Editing a minibinder against TabA

The target is the toxin-antitoxin biofilm protein TabA from Bacteroidales, possibly a single domain of it.

Target sequence: MILDSLKNGIKYASLNPGFAKAFEYLNNTDLSALAVGKVELDGSDLVVNIVDITGKPEDQARMETHQNFIDIQVPVGQAERMGWKAADKLADITEPYNEAKDVTFFGDKATCFIDVLPYEFAIFFPEDGHQPGISTGTYRKIIVKVRV

Starting binder: GLSPEEQELRRMYPQRARQLYQRAQEKAARQGLDGAEAVMDLFFDDPDYIELKENPEEYLRRLKAQQ

In silico complex, binder last:
Amino acid sequence: MILDSLKNGIKYASLNPGFAKAFEYLNNTDLSALAVGKVELDGSDLVVNIVDITGKPEDQARMETHQNFIDIQVPVGQAERMGWKAADKLADITEPYNEAKDVTFFGDKATCFIDVLPYEFAIFFPEDGHQPGISTGTYRKIIVKVRV
Amino acid sequence: GLSPEEQELRRMYPQRARQLYQRAQEKAARQGLDGAEAVMDLFFDDPDYIELKENPEEYLRRLKAQQ
Repeated sequence: MILDSLKNGIKYASLNPGFAKAFEYLNNTDLSALAVGKVELDGSDLVVNIVDITGKPEDQARMETHQNFIDIQVPVGQAERMGWKAADKLADITEPYNEAKDVTFFGDKATCFIDVLPYEFAIFFPEDGHQPGISTGTYRKIIVKVRV
Repeated sequence: GLSPEEQELRRMYPQRARQLYQRAQEKAARQGLDGAEAVMDLFFDDPDYIELKENPEEYLRRLKAQQ
């Protein structure tokens, strides 16, 4: 898991061939002004999801993992709290792997929480169980999906 | 530059996208689905959104002509 300021994202570009293009887009685009939607930067291998989400209390936010994609999550309108637990320690599967959506859900409690401020980012690899969306408002969020 | 029509279509795009996103939110609520994931699934799979994303000028011209 990586937590950093968006302006620093390019220093992680060596970790995946899609990261340079992802962080170039994120740093050179007015994220608050984008239409809600999906932008394909490299077909299905690099997709930017532009959404307005409503936060949830911690007990309603779900722990999840992905197998084929890395998440770069960027709250824009307000801070978001995200739970974390190493995927090899997750044991309580509540929804089995859905291949169409590339997601497994878990009932495990997070062992760590991070606060991701506006225009910071969290990267969650397949090894990172993550519990996003803990907040109290409605706000713009960018979720980039990068193929492993 | 953009023609006056092209400028209008660019202004219409985010408004229509927001309308379709709101439609997905309402559909999720009617189906008892919760969470941003359910709304995103309904929105991105909506044929109107797919056409808006893939052929925005033709879609928006047709939408305008129906008014």

All structures here are modeled, and every effect on binding is a prediction drawn from them, not a measurement.

With Y21L in place, predicted binding falls far below that of the starting design. Tyr21, on the binder's first helix, lies against target Val36 and Val51 and hydrogen bonds to the backbone of target Asp52. Leucine is hydrophobic enough for the valines, but its side chain cannot hydrogen bond, which may be the problem. The variant cannot be placed reliably on the target, and the starting design remains the current lead.

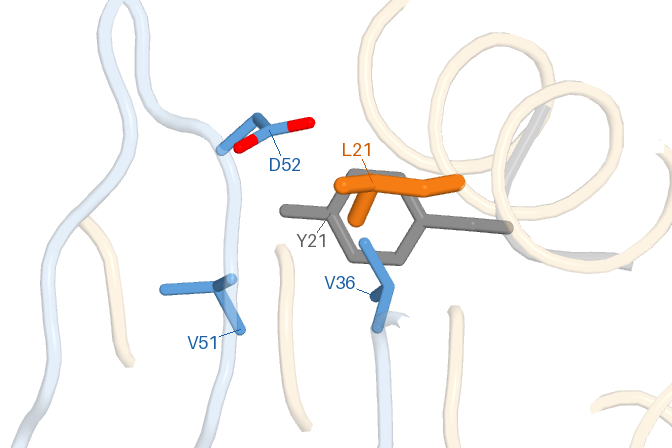
Y21L beside target Val36, Val51 and Asp52, with the old side chain in gray, the new one in orange and target residues in blue. Throughout, dashed lines are the polar contacts of just the one model drawn; some don't hold up in repeat predictions, and the text doesn't count them.

Y21N, applied to the starting design, yields a binder predicted to hold the target more tightly. Asn21 gives up target Val51 but keeps Val36 and the backbone hydrogen bond to Asp52, and now rests against Asp52 as well. One turn along the helix, binder Gln25 gains contact with target Ile53 and hydrogen bonds to the backbone of Asp52 and Thr54. The shorter polar side chain may let the helix settle against this strand. Y21N is carried forward in the current lead.

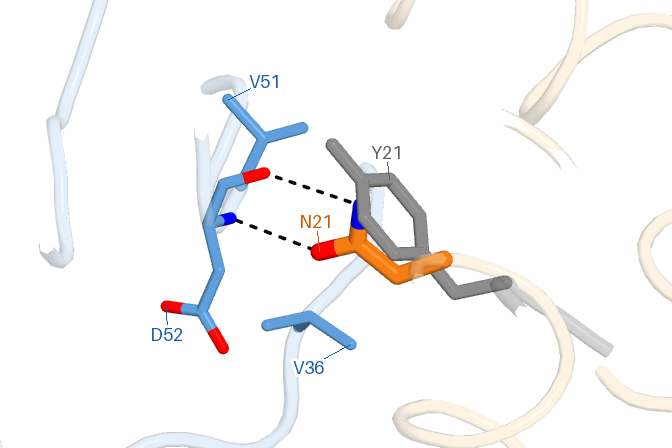
Y21N with target Val36, Val51 and Asp52.

Y13F probably leaves the binder holding the target less tightly, by prediction. The edit removes only a hydroxyl from the first helix, and either ring sits against target Ala35. Farther away, binder Lys53 loses its contact with target Lys38. The local contacts do not explain the decline, and Tyr13 stays.

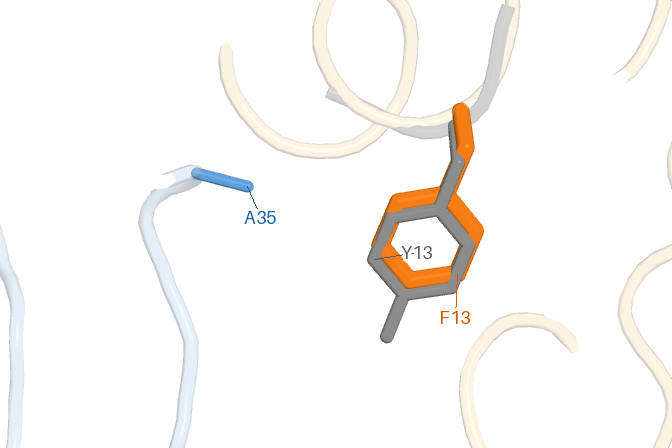
Y13F with target Ala35.

For the D45Y variant, computed binding is much weaker than that of the current lead. Asp45, on the binder's second helix, forms a salt bridge with target Lys101, whereas the uncharged tyrosine only grazes Ala100. Binder Asp34 also loses its contact and salt bridge with target Arg62, and binder Phe43 leaves target Gly37. Removing the charge beside Lys101 seems to unsettle more than one site, and the edit is dropped.

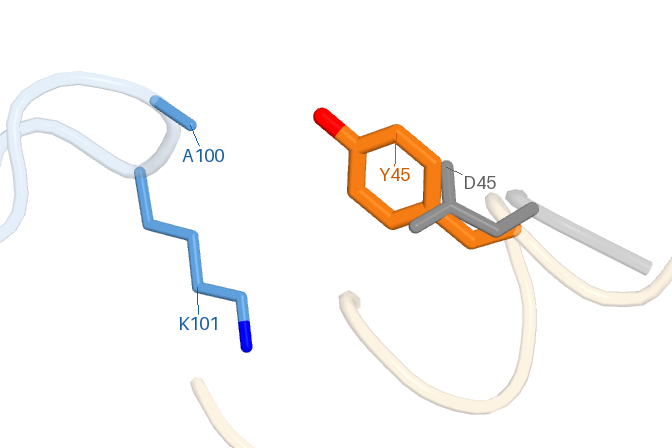
D45Y with target Ala100 and Lys101.

Under E37Y and M40Y together, predicted affinity moves sharply downward. Both sit on the second helix. Glu37 pairs with target Lys145, though it also lies near the like charges of target Glu64 and Asp71. Met40 fits against target Asn49, Val51 and Ile143. With the tyrosines there is no dependable bound arrangement. Rigid rings may crowd a surface that suits flexible methionine, but the effects of the two edits cannot be separated. Neither is kept.

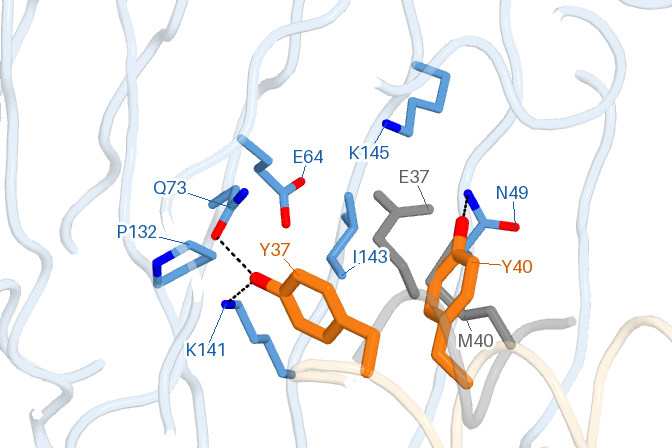
E37Y and M40Y with target residues including Asn49, Glu64, Ile143 and Lys145.

E37R with D45E, compared with the current lead, is predicted to reduce affinity greatly. Arginine at 37 could complement target Glu64 and Asp71, but it would bring a positive charge to Lys145, the partner of Glu37. Glutamate at 45 keeps the charge that pairs with target Lys101 while lengthening its reach. The modeled complex is too uncertain to show new contacts, so either edit could be responsible, and both are discarded.

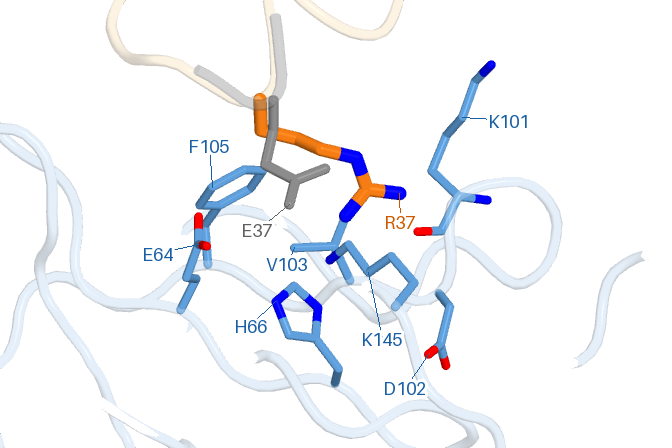
E37R, laid onto the earlier design's pose, with target residues including Glu64, Lys101 and Lys145.

With E37A in place, predicted binding stays about level. Alanine gives up the salt bridge to target Lys145, escapes the nearby acids, and only brushes target Glu64 and Phe105. Binder Asp34 trades contact with target Arg62 for a hydrogen bond from its own backbone to target Lys56. The attraction and repulsion felt by Glu37 may roughly cancel. The current lead keeps its glutamate.

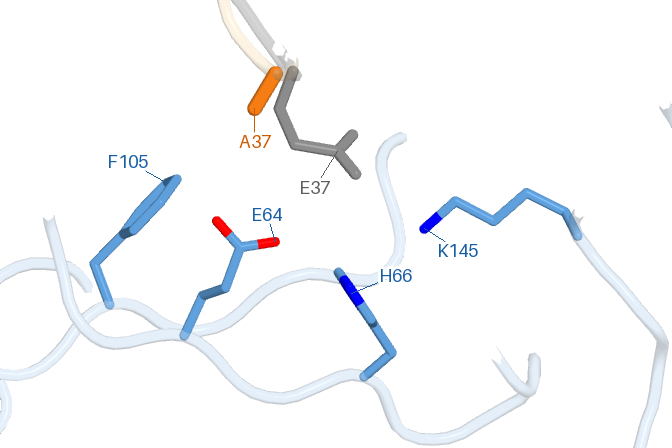
E37A with target Glu64, His66, Phe105 and Lys145.

N21S and K53Q, applied together, yield a far looser binder in the model. Ser21 still touches target Val36 but loses Asp52 and its backbone hydrogen bond, perhaps because serine is too short. Binder Gln25 loses target Ile53 and the Thr54 backbone, and binder Phe43 loses target Val51. On the third helix, Gln53 hydrogen bonds to the backbone of target Lys38, a residue that binder Lys53 simply leaned against. The losses cluster around position 21, which suggests the serine without isolating it. Neither edit is retained.

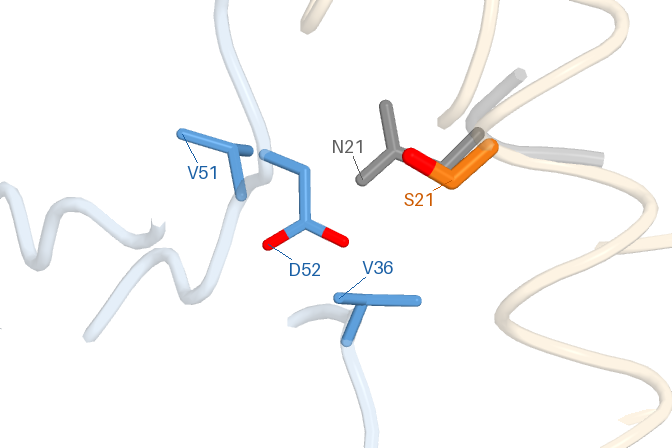
N21S with target Val36, Val51 and Asp52.

N21Y with F44Y probably leaves the binder attached much less tightly, according to the prediction. The first edit restores the starting tyrosine, already less favored than asparagine. The second adds a hydroxyl to Phe44, which lies across target Gly37, Lys38, Asn49 and Val51 from the second helix. A hydroxyl can be costly in a snug site without a polar partner, but no trustworthy placement emerges to test that idea. The current lead is unchanged.

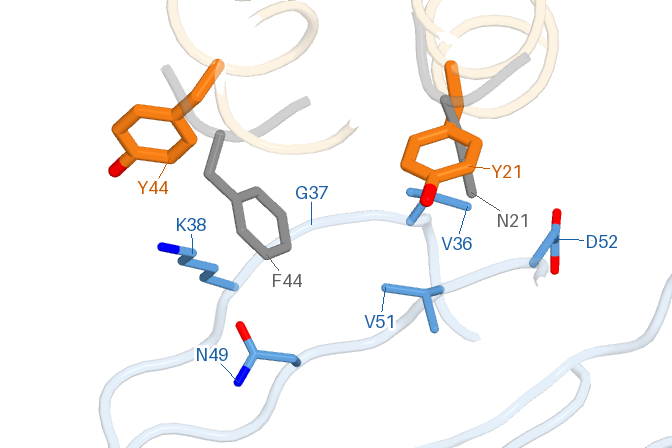
N21Y and F44Y with target Val36, Gly37, Lys38, Asn49, Val51 and Asp52.

For the variant carrying F43W and K53F, computed binding is far weaker than the current lead's. Binder Phe43 covers target Val36, Gly37 and Val51, and binder Lys53 rests against target Lys38. Both replacements add bulk around the same stretch of target, and the model finds no convincing way to seat them. Crowding is plausible, though it cannot be assigned to either ring. Both edits are set aside.

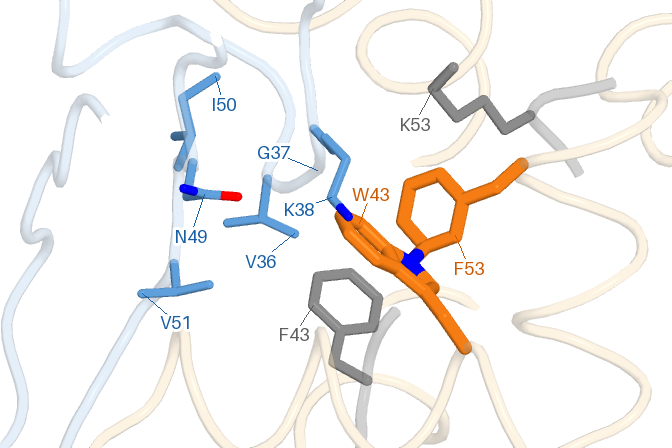
F43W and K53F, laid onto the earlier design's pose, with target residues including Val36, Gly37, Lys38 and Val51.

Under D41Y, modeled affinity drops steeply. Asp41, on the second helix, both touches target Lys101 and forms a salt bridge with it. Tyrosine keeps the contact but loses the charge pairing, and a new salt bridge between binder Asp34 and target Lys56 does not make up the difference. As at position 45, Lys101 appears to prefer an acid to an aromatic ring. Asp41 stays.

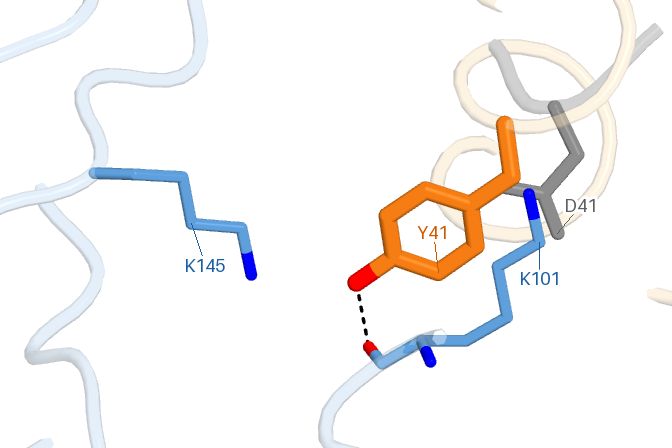
D41Y with target Lys101 and Lys145.

P14N with R18E, compared with the current lead, is predicted to enhance affinity. Both are on the first helix. Position 14 only skims target Ala35, before and after. Arg18 pairs with target Asp52 but sits close to target Arg140, while Glu18 turns that repulsion into a salt bridge with Arg140 and gives up the Asp52 pairing. Binder Lys53 also switches from leaning on target Lys38 to hydrogen bonding with its backbone. The charge reversal is an appealing explanation, but it is not tested alone. Both edits enter the current lead.

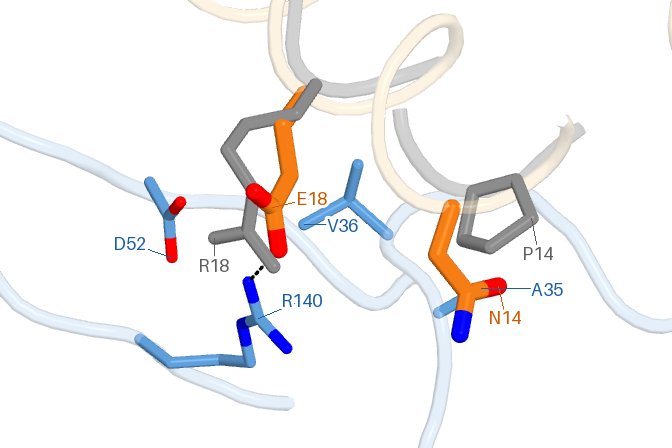
P14N and R18E with target Ala35, Val36, Asp52 and Arg140.

With A36L and F44A in place, predicted binding falls a long way. On the second helix, little Ala36 sits against target Ile53, where leucine may not fit. Alanine at 44 removes the ring that covers target Gly37, Lys38, Asn49 and Val51. Either crowding or lost surface could explain why the binder has no well-defined position, and neither edit is kept.

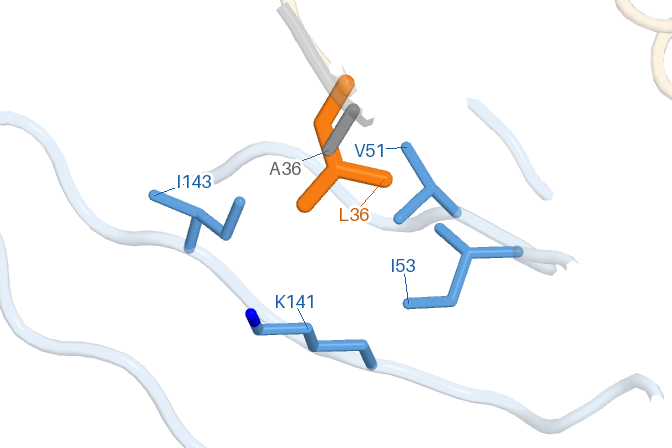
A36L with target Val51, Ile53, Lys141 and Ile143.

N14V and E37D, applied to the current lead, yield a binder expected to be tighter. Val14, like the asparagine, makes only slight contact with target Ala35. Asp37 keeps the salt bridge to target Lys145 and remains near Glu64, but is no longer close to Asp71. Binder Lys53 loses its hydrogen bond to the backbone of target Lys38. The shorter acid may preserve attraction with less repulsion, although valine could also contribute. Both edits are carried forward.

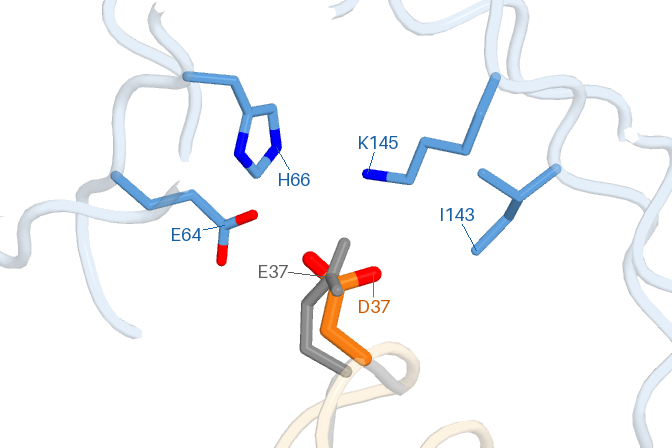
E37D with target Glu64, His66, Ile143 and Lys145.

N21F with D34P probably loosens the binder's predicted hold considerably. Phe21 touches target Val36, Val51 and Asp52 but cannot make the backbone hydrogen bond. Binder Gln25 loses the Asp52 backbone and Ile53, and binder Glu18 loses target Arg140, although binder Val14 settles onto target Ala35. In the binder's loop, Asp34 lightly touches target Lys56, Gln60 and Arg62, while proline makes no lasting contact. The result fits a need for hydrogen bonding at 21, but the proline may share the cost. Both edits are dropped.

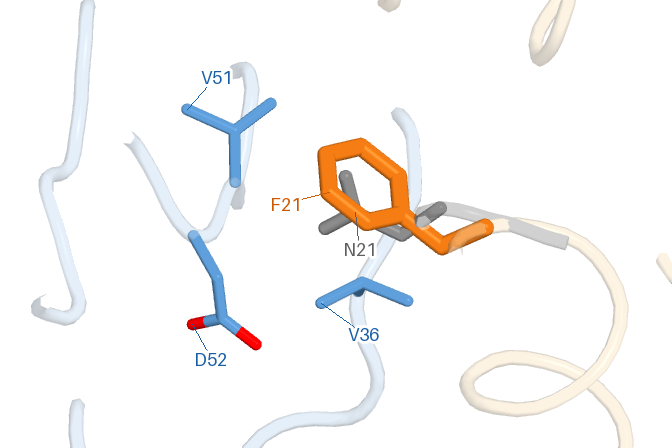
N21F with target Val36, Val51 and Asp52.

For the Y49R variant, computed binding is much weaker than that of the current lead. Tyr49, on the third helix, lies against target Gly37 and hydrogen bonds to the backbone of Lys38. Arginine holds no consistent contact, perhaps because it lacks the ring and brings positive charge near a lysine. Binder Tyr13 also leaves target Ala35, while binder Asp34 gains contact with target Arg62 and a hydrogen bond to its backbone. Tyr49 stays.

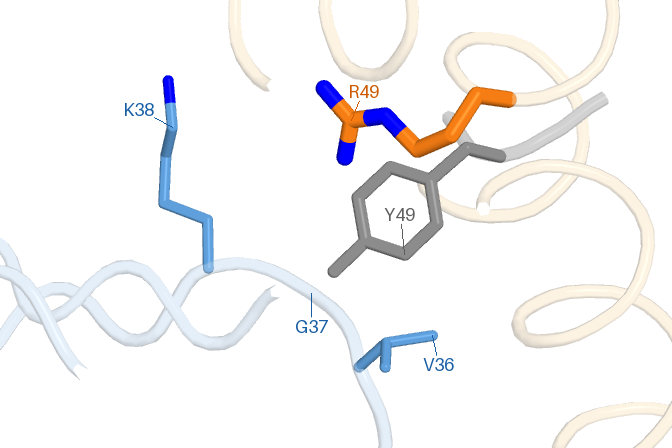
Y49R with target Val36, Gly37 and Lys38.

The best design overall carries P14V, R18E, Y21N and E37D relative to the start. It is predicted to bind far better than the starting binder, with a confidently modeled interface.

Final binder: GLSPEEQELRRMYVQRAEQLNQRAQEKAARQGLDGADAVMDLFFDDPDYIELKENPEEYLRRLKAQQ

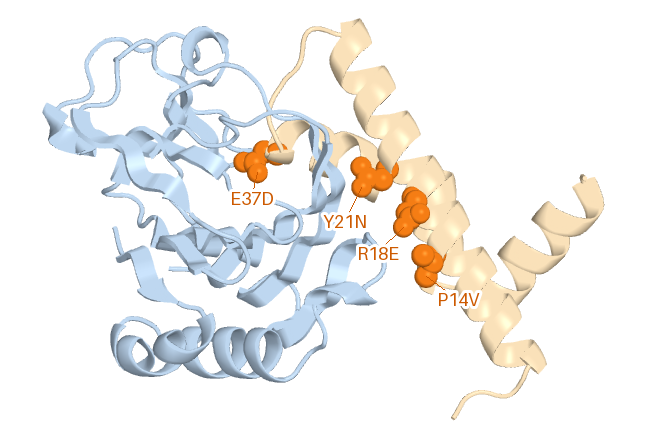
The whole final complex, with the target in pale blue, the binder in pale orange and side chains that differ from the start as orange spheres.

The predictions favor a binder that combines close hydrophobic fit with hydrogen bonds to TabA's backbone. Binder Asn21 and Gln25 supply polar amides to target Asp52 and Thr54, Tyr49 bonds to the Lys38 backbone, and Arg10 to that of Ala33. Binder Met40, Phe43 and Phe44 cover the patch formed by target Val36, Gly37, Lys38, Asn49, Val51 and Ile143. Small binder Ala36 meets target Ile53, and Tyr13 rests on target Ala35. Around this core, acids suit the target's basic residues: Glu18 for Arg140, Asp41 and probably Asp45 for Lys101, and a short Asp37 for Lys145, though alanine at 37 does about as well as glutamate.

The predictions disfavor losing the hydrogen bond at binder position 21, replacing Asp41 or Asp45 with tyrosine, removing the Tyr13 hydroxyl, and exchanging Tyr49 for arginine. Added bulk at 36, 40 or 43, changes to Phe44, and tyrosine or arginine at 37 also look unpromising, though that evidence comes only from paired edits.